The target was holo-[acyl-carrier-protein] synthase from Actinomycetota: MIPVAVGTDVVEVDRIRRALDRTPTLEARVFTSDEIAYCRAAREPWQRFAARWAAKEAVIKCLGGGLPGLDPHGIEVAHLADGAPTVRLSGDVRRRAEERGIERWLVSLSHERTVATATAIALAAM

The starting binder was a nanobody: EVQLVESGGGLVQAGGSLRLSCVASGIDLGLFGMAWYRQPPGNERDWVATIYHGDTEYADSVKGRFTVSRDNAKNTLYLQMNSLEPEDTATYYCWDRWLDIWGQGTLVTVSS

Predicted structure:
């Protein structure tokens, strides 16, 4: 497997909180039900939402961030059995990744009180 | 309530310039990826340009002639269109990727 794209994103946690508070439909539009449940299990869910927002943006950058039709709901941050983060792609996002020969993803998410960041690496067969 | 409102369209001669505006309300424009699309008469909507965190991309047909930009203080997206051709005649729409919402459009007519 070789890396064929890398994307990163940084976002302010409070901007995500305000966006979700001001636009009630945004949460379900962007995040899967499993992502929402995970985020809202935390006492302070906004860092978790912001980190997932950043992860989705990082994946979109790997696929050509200027391209239309890349639905962030189709990019789910999940966890492997060992607890490590991963992404699952669905819908048009999955089709776009398959067209580019992408077979696996590496993701890393981090957050502090005020900032969240994520990095995504797309891997293709050698 | 989230709204996108385009303006600045009109009639212009070939070779001319126009600047389109898209004013957003109810959203933080700087947080979202935004794009311009156009629908020529009798045709489907075509992608024109995208801006996201300062990164820009353009359709091949408009590269070098169109520039997309954003003013976060005014929550406004712009499309500067130079060296207009009759083939640029279309209704121009702005679009927000995260909410998948469209403006009502502004008509640009380029005459020979």
């Amino acid at each position: 497997m070789i890396p064929v794209a890398v994307g990163t994103d940084v976002v302010e946690v409070d901007r995500i909180r305000r966006a979700l508070d001001r636009t009630p439909t945004l949460e379900a539009r962007v995040f899967t039900s499993d992502e929402i449940a995970y985020c809202r299990a935390a006492r302070e869910p906004w860092q978790r939402f912001a980190a997932r927002w950043a992860a989705k943006e990082a994946v979109i950058k790997c696929l050509g961030g200027g391209l239309p039709g890349l639905d962030p709901h189709g990019i789910e941050v999940a966890h492997l059995a060992d607890g490590a983060p991963t992404v699952r792609l669905s819908g048009d996002v999955r089709r776009r990744a398959e067209e580019r020969g992408i077979e696996r993803w590496l993701v890393s998410l981090s957050h502090e009180r005020t900032v969240a960041t994520a990095t995504a690496i797309a891997l293709a067969a050698m | 309530e989230v709204q996108l409102v385009e303006s600045g369209g009109g009639l212009v001669q070939a070779g001319g310039s126009l600047r389109l505006s898209c004013v957003a309300s109810g959203i933080d424009l700087g947080l979202f990826g935004m794009a311009w699309y156009r629908q020529p008469p009798g045709n489907e909507r075509d992608w024109v340009a995208t801006i996201y965190h300062g990164d820009t991309e353009y359709a091949d047909s408009v590269k070098g002639r169109f520039t997309v930009s954003r003013d976060n203080a005014k929550n406004t997206l712009y499309l500067q269109m130079n060296s207009l051709e009759p083939e640029d005649t279309a209704t121009y729409y702005c679009w927000d990727r995260w909410l998948d919402i469209w403006g009502q459009g502004t008509l640009v007519t380029v005459s020979s």

The site combined a basic helical patch (Arg15, Arg18, Arg22), nonpolar residues around Trp53, the charged pair Glu57 and Lys61, a strand from Asp9 to Val11, and a glycine-rich loop from Gly64 to Leu70. At the outset, the binder's CDR1 lay against Arg15 and Trp53, CDR2 reached Asp9 and Glu57, CDR3 set Trp98 among the helices, and framework residues met the loop. Numbering is sequential along each chain, rather than by an antibody scheme. All structures and outcomes here were computed, and none was measured experimentally.

## Round 1: positions 28, 97 and 99

With D28A/R97T/L99M installed, the binder was predicted to prove far inferior to the starting baseline. CDR1's Asp28 had formed a salt bridge with target Arg15. In CDR3, Arg97 had paired with target Glu57, and Leu99 had rested on target Thr23 and Leu26. Removing these charges plausibly hurt, but the mutant could not be placed reliably, leaving the cause open.

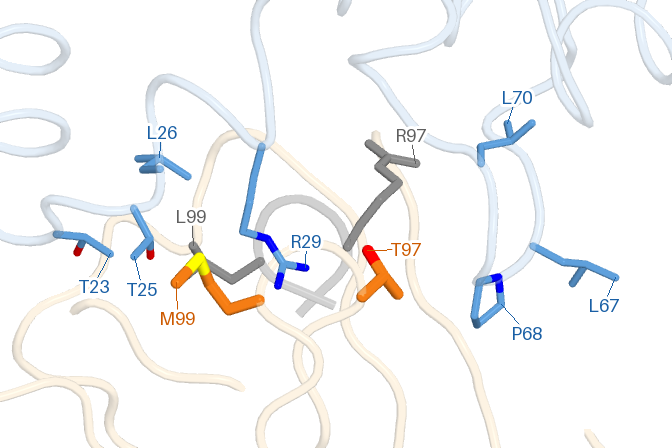
R97T and L99M near target Thr23, Leu26 and Leu70, with old side chains gray, new ones orange and target residues blue. Throughout, dashed lines are the polar contacts of just the one model drawn; only those that persist from model to model count as bonds in the text.

## Round 2: positions 31 and 99

The predicted binding call for L31K/L99A was a large loss. The binder's Leu31 had lain against target Arg15, Ile16 and Trp53. Lysine brought positive charge to this partly oily, partly basic surface, while alanine shortened the side chain that had reached target Leu26. Either could have been costly, but again no dependable complex emerged.

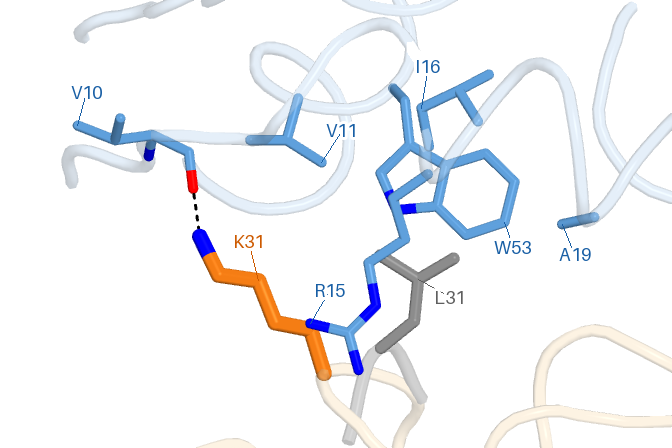
L31K beside target Arg15, Ile16 and Trp53.

## Round 3: position 53

With H53S, modelled binding came out stronger than for the baseline. CDR2's His53 had only grazed target Asp9, whereas serine hydrogen-bonded to it and packed against Val11. A small hydroxyl side chain apparently fitted this strand better than a ring. Although binder Tyr52 gave up its own bond to Asp9, the mutant became the baseline.

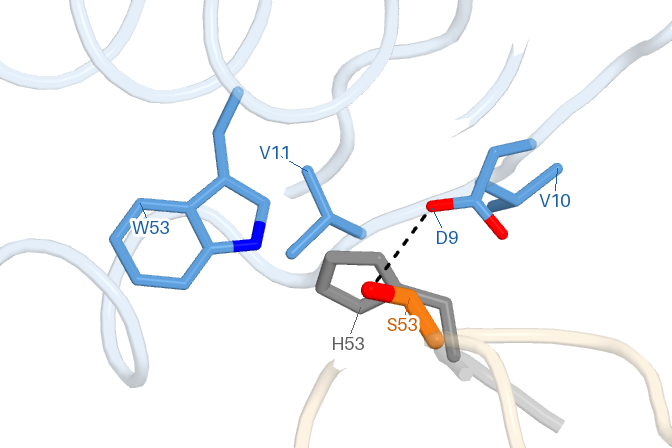
H53S near target Asp9 and Val11, with the old binder laid onto the new pose.

## Round 4: position 57

Once E57M was made, the predicted interaction with the target was undermined. The binder's own Glu57, in CDR2, had scarcely met target Gly65. Methionine packed against that residue, and binder Asp100 gained a salt bridge with target Arg29. These added contacts did not explain the decline, and glutamate stayed.

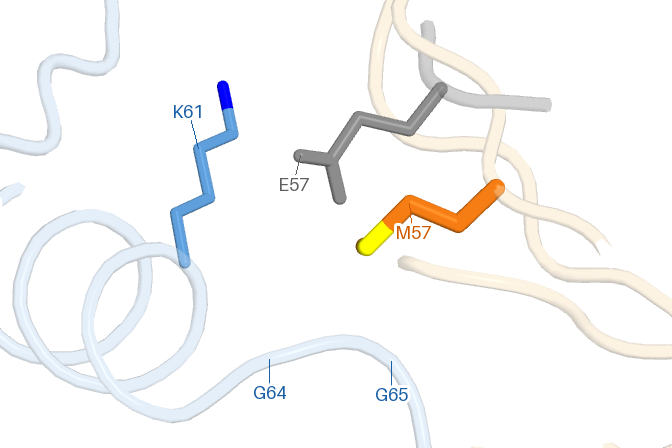
E57M beside target Lys61, Gly64 and Gly65.

## Round 5: positions 30, 31 and 33

With G30D/L31V/G33S installed, the binder was expected to prove far superior. Gly30 had offered target Arg15 only a backbone hydrogen bond, while aspartate formed a salt bridge. Leu31 had by now drifted to the fringe of Arg15, but valine settled against target Arg15, Ile16 and Trp53. Ser33 hydrogen-bonded to target Glu57, which glycine had hardly reached, as binder Arg97 lost its salt bridge there.

Each new CDR1 side chain complemented its surroundings, though their shares of the gain could not be separated. All three entered the baseline.

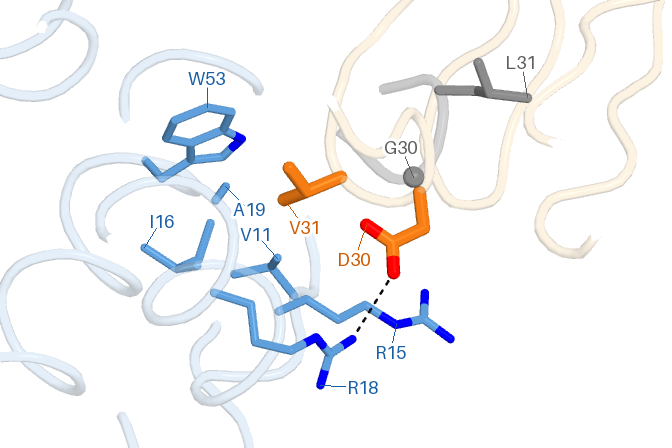
G30D and L31V near target Arg15, Ile16 and Trp53, with the old binder laid onto the new pose.

## Round 6: positions 30, 33 and 55

The computed binding call for D30S/S33G/D55K was a large loss. Ser30 held target Arg15 only by a backbone hydrogen bond, and Gly33 let go of target Glu57. In CDR2, Asp55 had paired with target Lys61, whereas lysine, now of like charge, found no lasting partner. The combined loss of polar pairings probably accounted for the result.

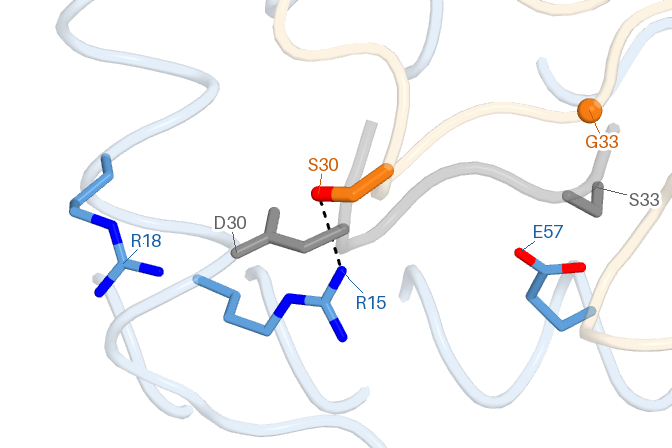
D30S and S33G with target Arg15, Arg18 and Glu57.

## Round 7: positions 53, 55 and 98

With S53H/D55K/W98T, predicted binding came out far weaker than for the baseline. Histidine forfeited the serine's hydrogen bonds to target Asp9 and the Val10 backbone, and Lys55 again abandoned target Lys61. The broad ring of Trp98 had spanned target Val30, Trp53, Lys56, Glu57 and Pro72, but threonine reached only Trp53. That lost packing likely compounded the changes in CDR2.

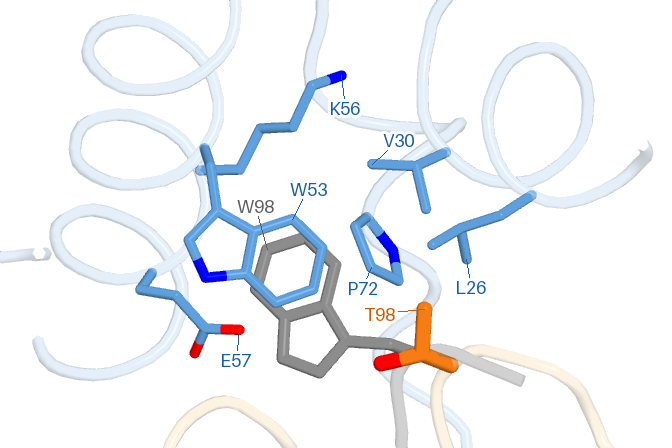
W98T among target Val30, Trp53, Lys56, Glu57 and Pro72.

## Round 8: positions 27 and 33

Once I27Y/S33N was made, the modelled interaction was strengthened. In CDR1, Tyr27 merely brushed target Thr23, much as isoleucine had. Asn33 kept a hydrogen bond to target Glu57 and, being longer than serine, also packed against it, while binder Arg97 gained contact with target Leu70. The contacts pointed toward the asparagine without isolating its effect. Both mutations joined the baseline.

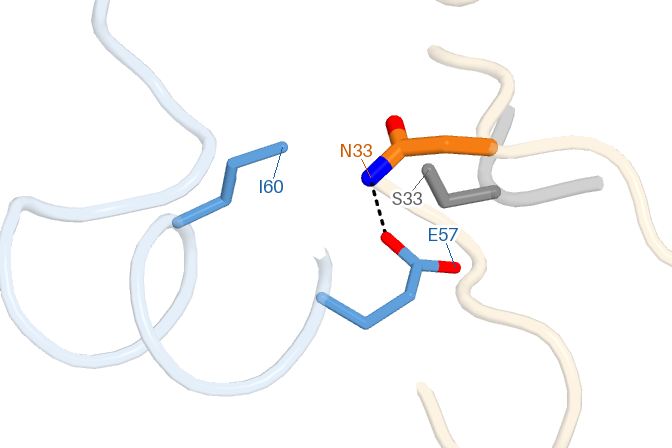
S33N beside target Glu57 and Ile60.

## Round 9: positions 33 and 53

With N33S/S53T installed, the binder was predicted to prove inferior. Ser33 retained the hydrogen bond to target Glu57 but not the packing. Thr53 still bonded to target Asp9 but missed the Val10 backbone, perhaps because its extra methyl group restricted the hydroxyl's placement. New contacts from CDR3 to target Arg29 did not make up the difference.

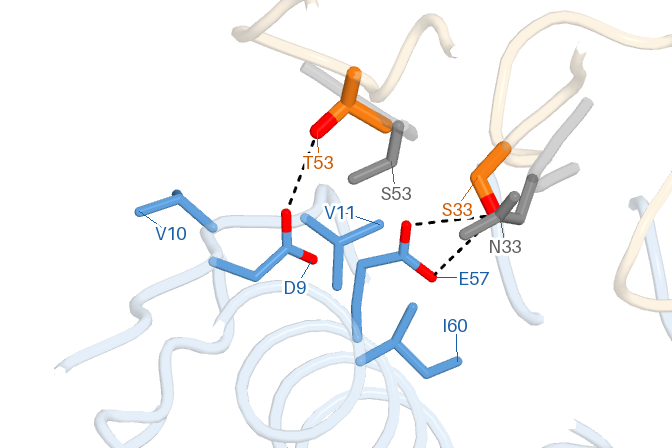
N33S and S53T near target Asp9, Val10 and Glu57.

## Round 10: positions 52, 57 and 98

The expected binding call for Y52V/E57G/W98L was a large loss. CDR2's Tyr52 had packed against target Glu57 and Lys61 and, like binder Glu57, hydrogen-bonded to the target's Gly65 backbone. Valine and glycine preserved almost none of this, and Leu98 covered only target Trp53 and Pro72. The binder shifted on the target, plausibly because several supports had shrunk at once.

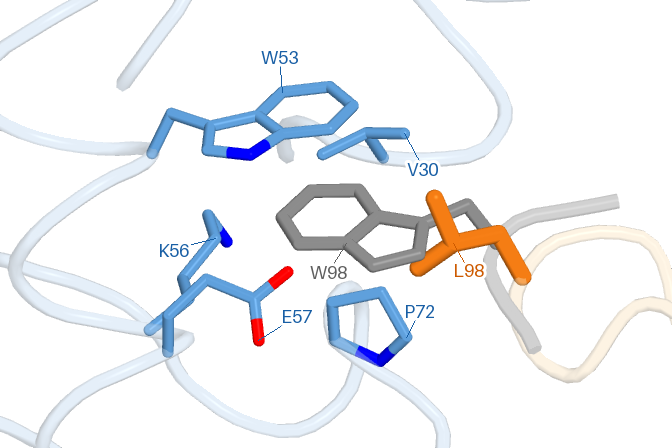
W98L among target Val30, Trp53 and Pro72.

## Round 11: position 52

With Y52K, computed binding came out far weaker than for the baseline. Lysine formed a salt bridge with target Asp9 and still lay against target Glu57, but lost the tyrosine's contacts with Lys61 and Gly65. Binder Trp47 and Thr50 also came away from Gly65. This suggested that the rigid, hydroxyl-tipped ring helped seat the binder on the loop in a way a flexible cation could not.

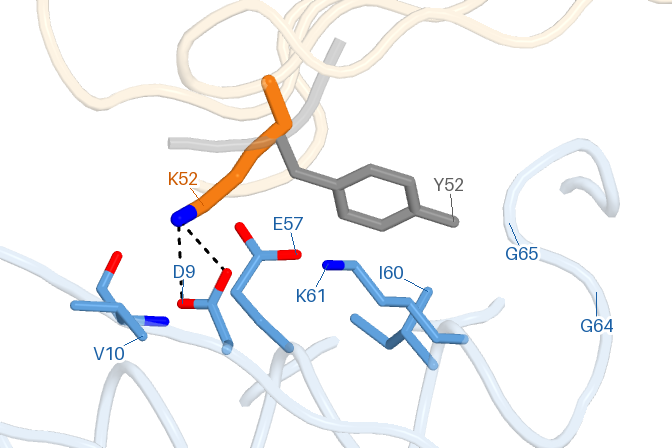
Y52K near target Asp9, Glu57, Lys61 and Gly65.

## Round 12: positions 31, 53 and 54

Once V31Y/S53A/G54Q was made, the predicted interaction was severely undermined. Tyr31 kept target Arg15 but lost Ile16 and Trp53, as though too large for the valine's niche. Ala53 had no hydroxyl to offer target Asp9 or Val10. Gln54 only skimmed Val10, adding little where glycine had made no regular contact.

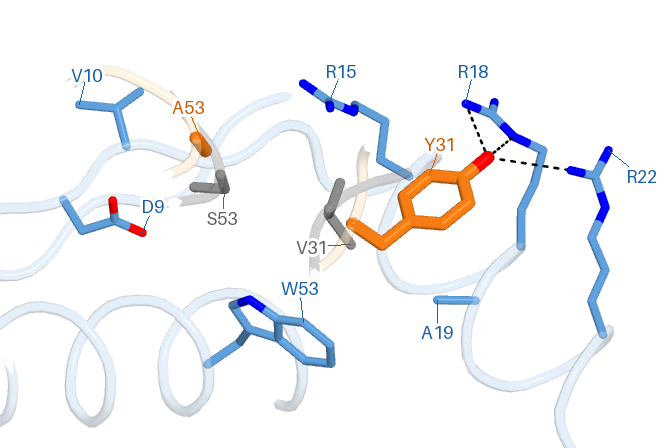
V31Y and S53A with target Asp9, Val10, Arg15 and Trp53.

## Round 13: positions 30, 97 and 99

With D30W/R97L/L99Q installed, the binder was expected to prove far inferior. Trp30 lay against target Arg15 but could not replace the aspartate's salt bridges to Arg15 and Arg18. Leu97 preserved packing on target Ile60 and Leu70 without the arginine's hydrogen bonds to the Gly65 and Leu67 backbone. Gln99 met target Leu26, losing a backbone bond to Arg29. Overall, nonpolar contact seemed a poor substitute for specific polar pairing.

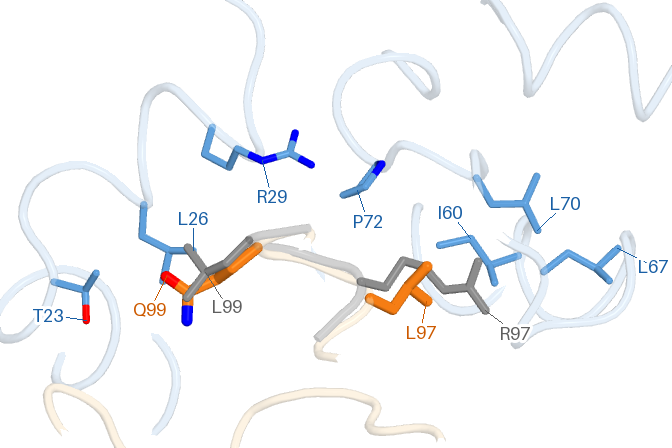
R97L and L99Q near target Leu26, Arg29, Ile60 and Leu70.

## Round 14: positions 30 and 53

The modelled binding call for D30G/S53P was a large loss. Gly30 gave up the ion pairs with target Arg15 and Arg18. Proline, which has neither a hydroxyl nor a backbone NH, left the target's Asp9 strand unengaged. Binder Asp55 also parted from target Lys61, so the disturbance probably spread through CDR2.

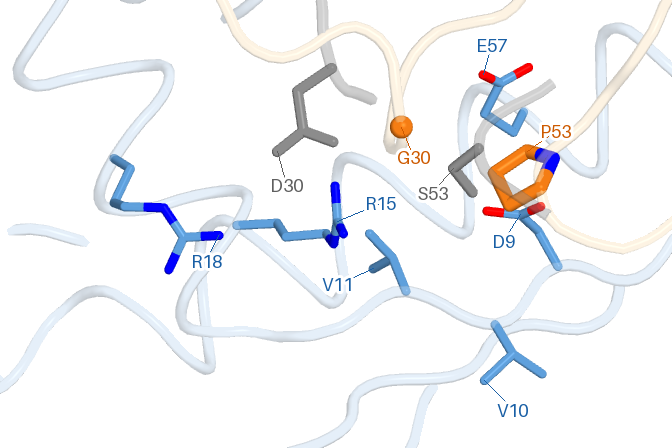
D30G and S53P with target Asp9, Val10, Arg15 and Arg18.

## Round 15: positions 28, 30 and 95

With D28M/D30Y/W95Y, predicted binding came out far weaker than for the baseline. Met28 and Tyr30 rested on target Arg22 and Arg15, respectively, where the aspartates had made salt bridges. In CDR3, Tyr95 kept the tryptophan's contact with target Pro68 and added a hydrogen bond to the Gly69 backbone. Neutralizing CDR1 opposite the arginines was a plausible cause, although CDR2 lost hydrogen bonds too.

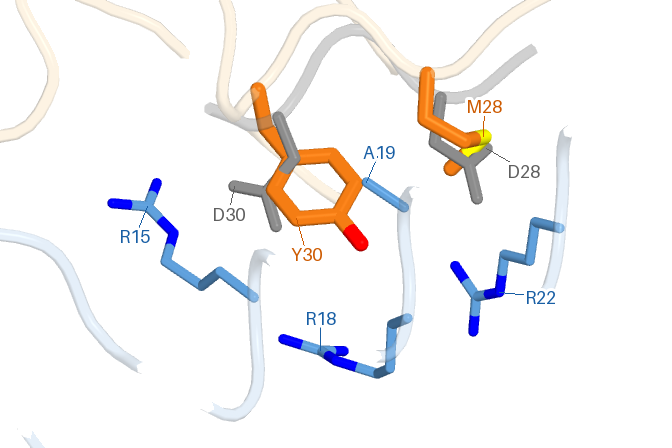
D28M and D30Y facing target Arg15, Arg18 and Arg22.

## Round 16: position 33

Once N33S was made, the computed interaction was undermined. Serine still hydrogen-bonded to target Glu57 but no longer packed against it, and binder Arg97 slipped off target Leu70. This single reversion supported a role for Asn33 in the gain of round 8. It also meant that the decline in round 9 could not be pinned on Thr53.

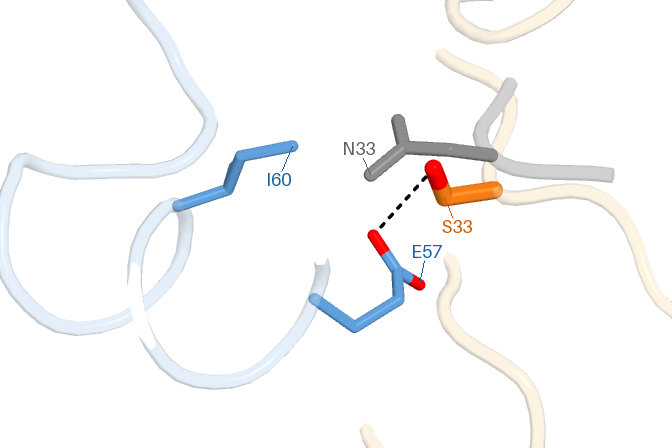
N33S beside target Glu57 and Ile60.

## Round 17: positions 28 and 50

With D28N/T50N installed, the binder was predicted to prove far inferior. Asn28 touched target Arg22 but lacked the charge for a salt bridge, and binder Asp30 lost its pairing with target Arg15. In CDR2, Asn50 reproduced the threonine's contacts with target Gly65, yet binder Trp47 and Tyr52 lost theirs. Both modest changes may therefore have unsettled their neighbors.

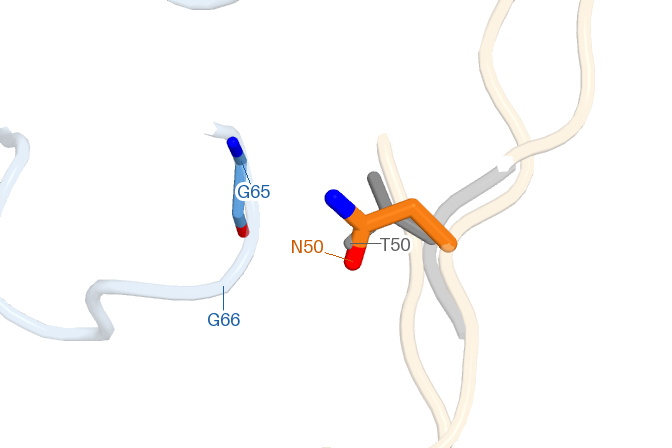
T50N beside target Gly65 and Gly66.

## Round 18: position 52

The predicted binding call for Y52R was a large loss. Arginine preserved packing on target Glu57 and Lys61 and added a salt bridge with that glutamate. However, the hydrogen bond to target Gly65 disappeared, binder Trp47 and Thr50 lost packing there, and binder Ser53 released target Asp9. As with lysine, a new ion pair apparently could not repay a looser fit against the loop.

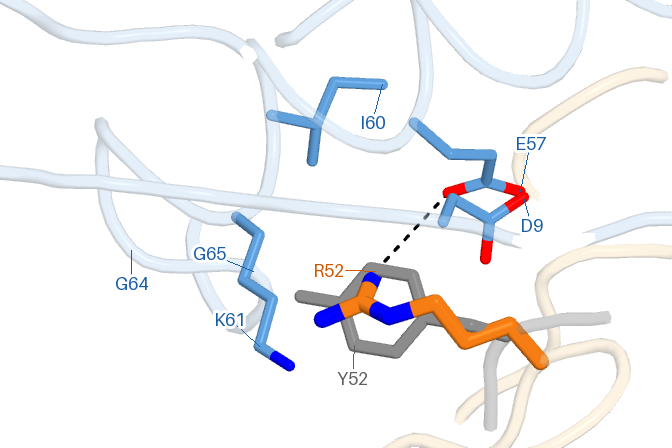
Y52R near target Asp9, Glu57, Lys61 and Gly65.

## What the predictions favored

The best design came from round 8 and carried I27Y/G30D/L31V/G33N/H53S. It had a confidently modelled interface and was predicted to bind far better than the starting nanobody.

Its sequence was: EVQLVESGGGLVQAGGSLRLSCVASGYDLDVFNMAWYRQPPGNERDWVATIYSGDTEYADSVKGRFTVSRDNAKNTLYLQMNSLEPEDTATYYCWDRWLDIWGQGTLVTVSS

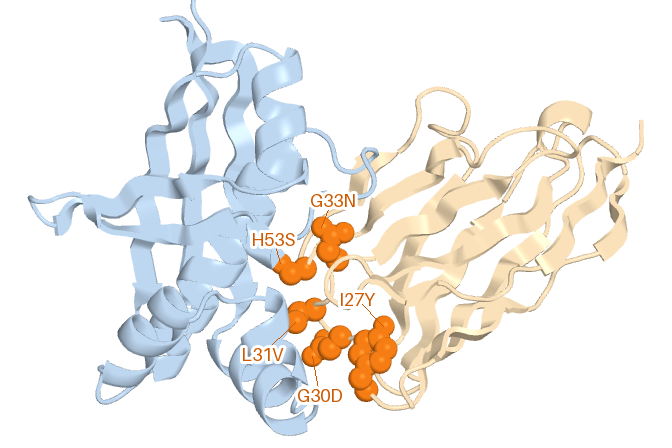
The final complex, with the target pale blue, the binder pale orange and side chains that differ from the start as orange spheres.

The predictions favored acidic binder residues at 28 and 30 facing target Arg15, Arg18 and Arg22, and at 55 facing Lys61. They favored compact, nonpolar Val31 against target Ile16 and Trp53, and the broad Trp98 ring between Val30, Trp53 and Pro72. The target's glycine-rich loop was held largely through its backbone, by binder Tyr37, Thr50, Tyr52, Glu57 and Arg97, with Trp47 and Trp95 packing alongside.

Single mutations gave the clearest preferences: serine over histidine at 53 beside target Asp9, asparagine over serine at 33 against target Glu57, tyrosine over either cation at 52, and glutamate over methionine at 57. Combined mutations argued, less decisively, against removing the aspartates, placing bulk or charge at 31, shrinking Trp98 or replacing Arg97. An added salt bridge was not favored when it came at the expense of the fit around target Gly65.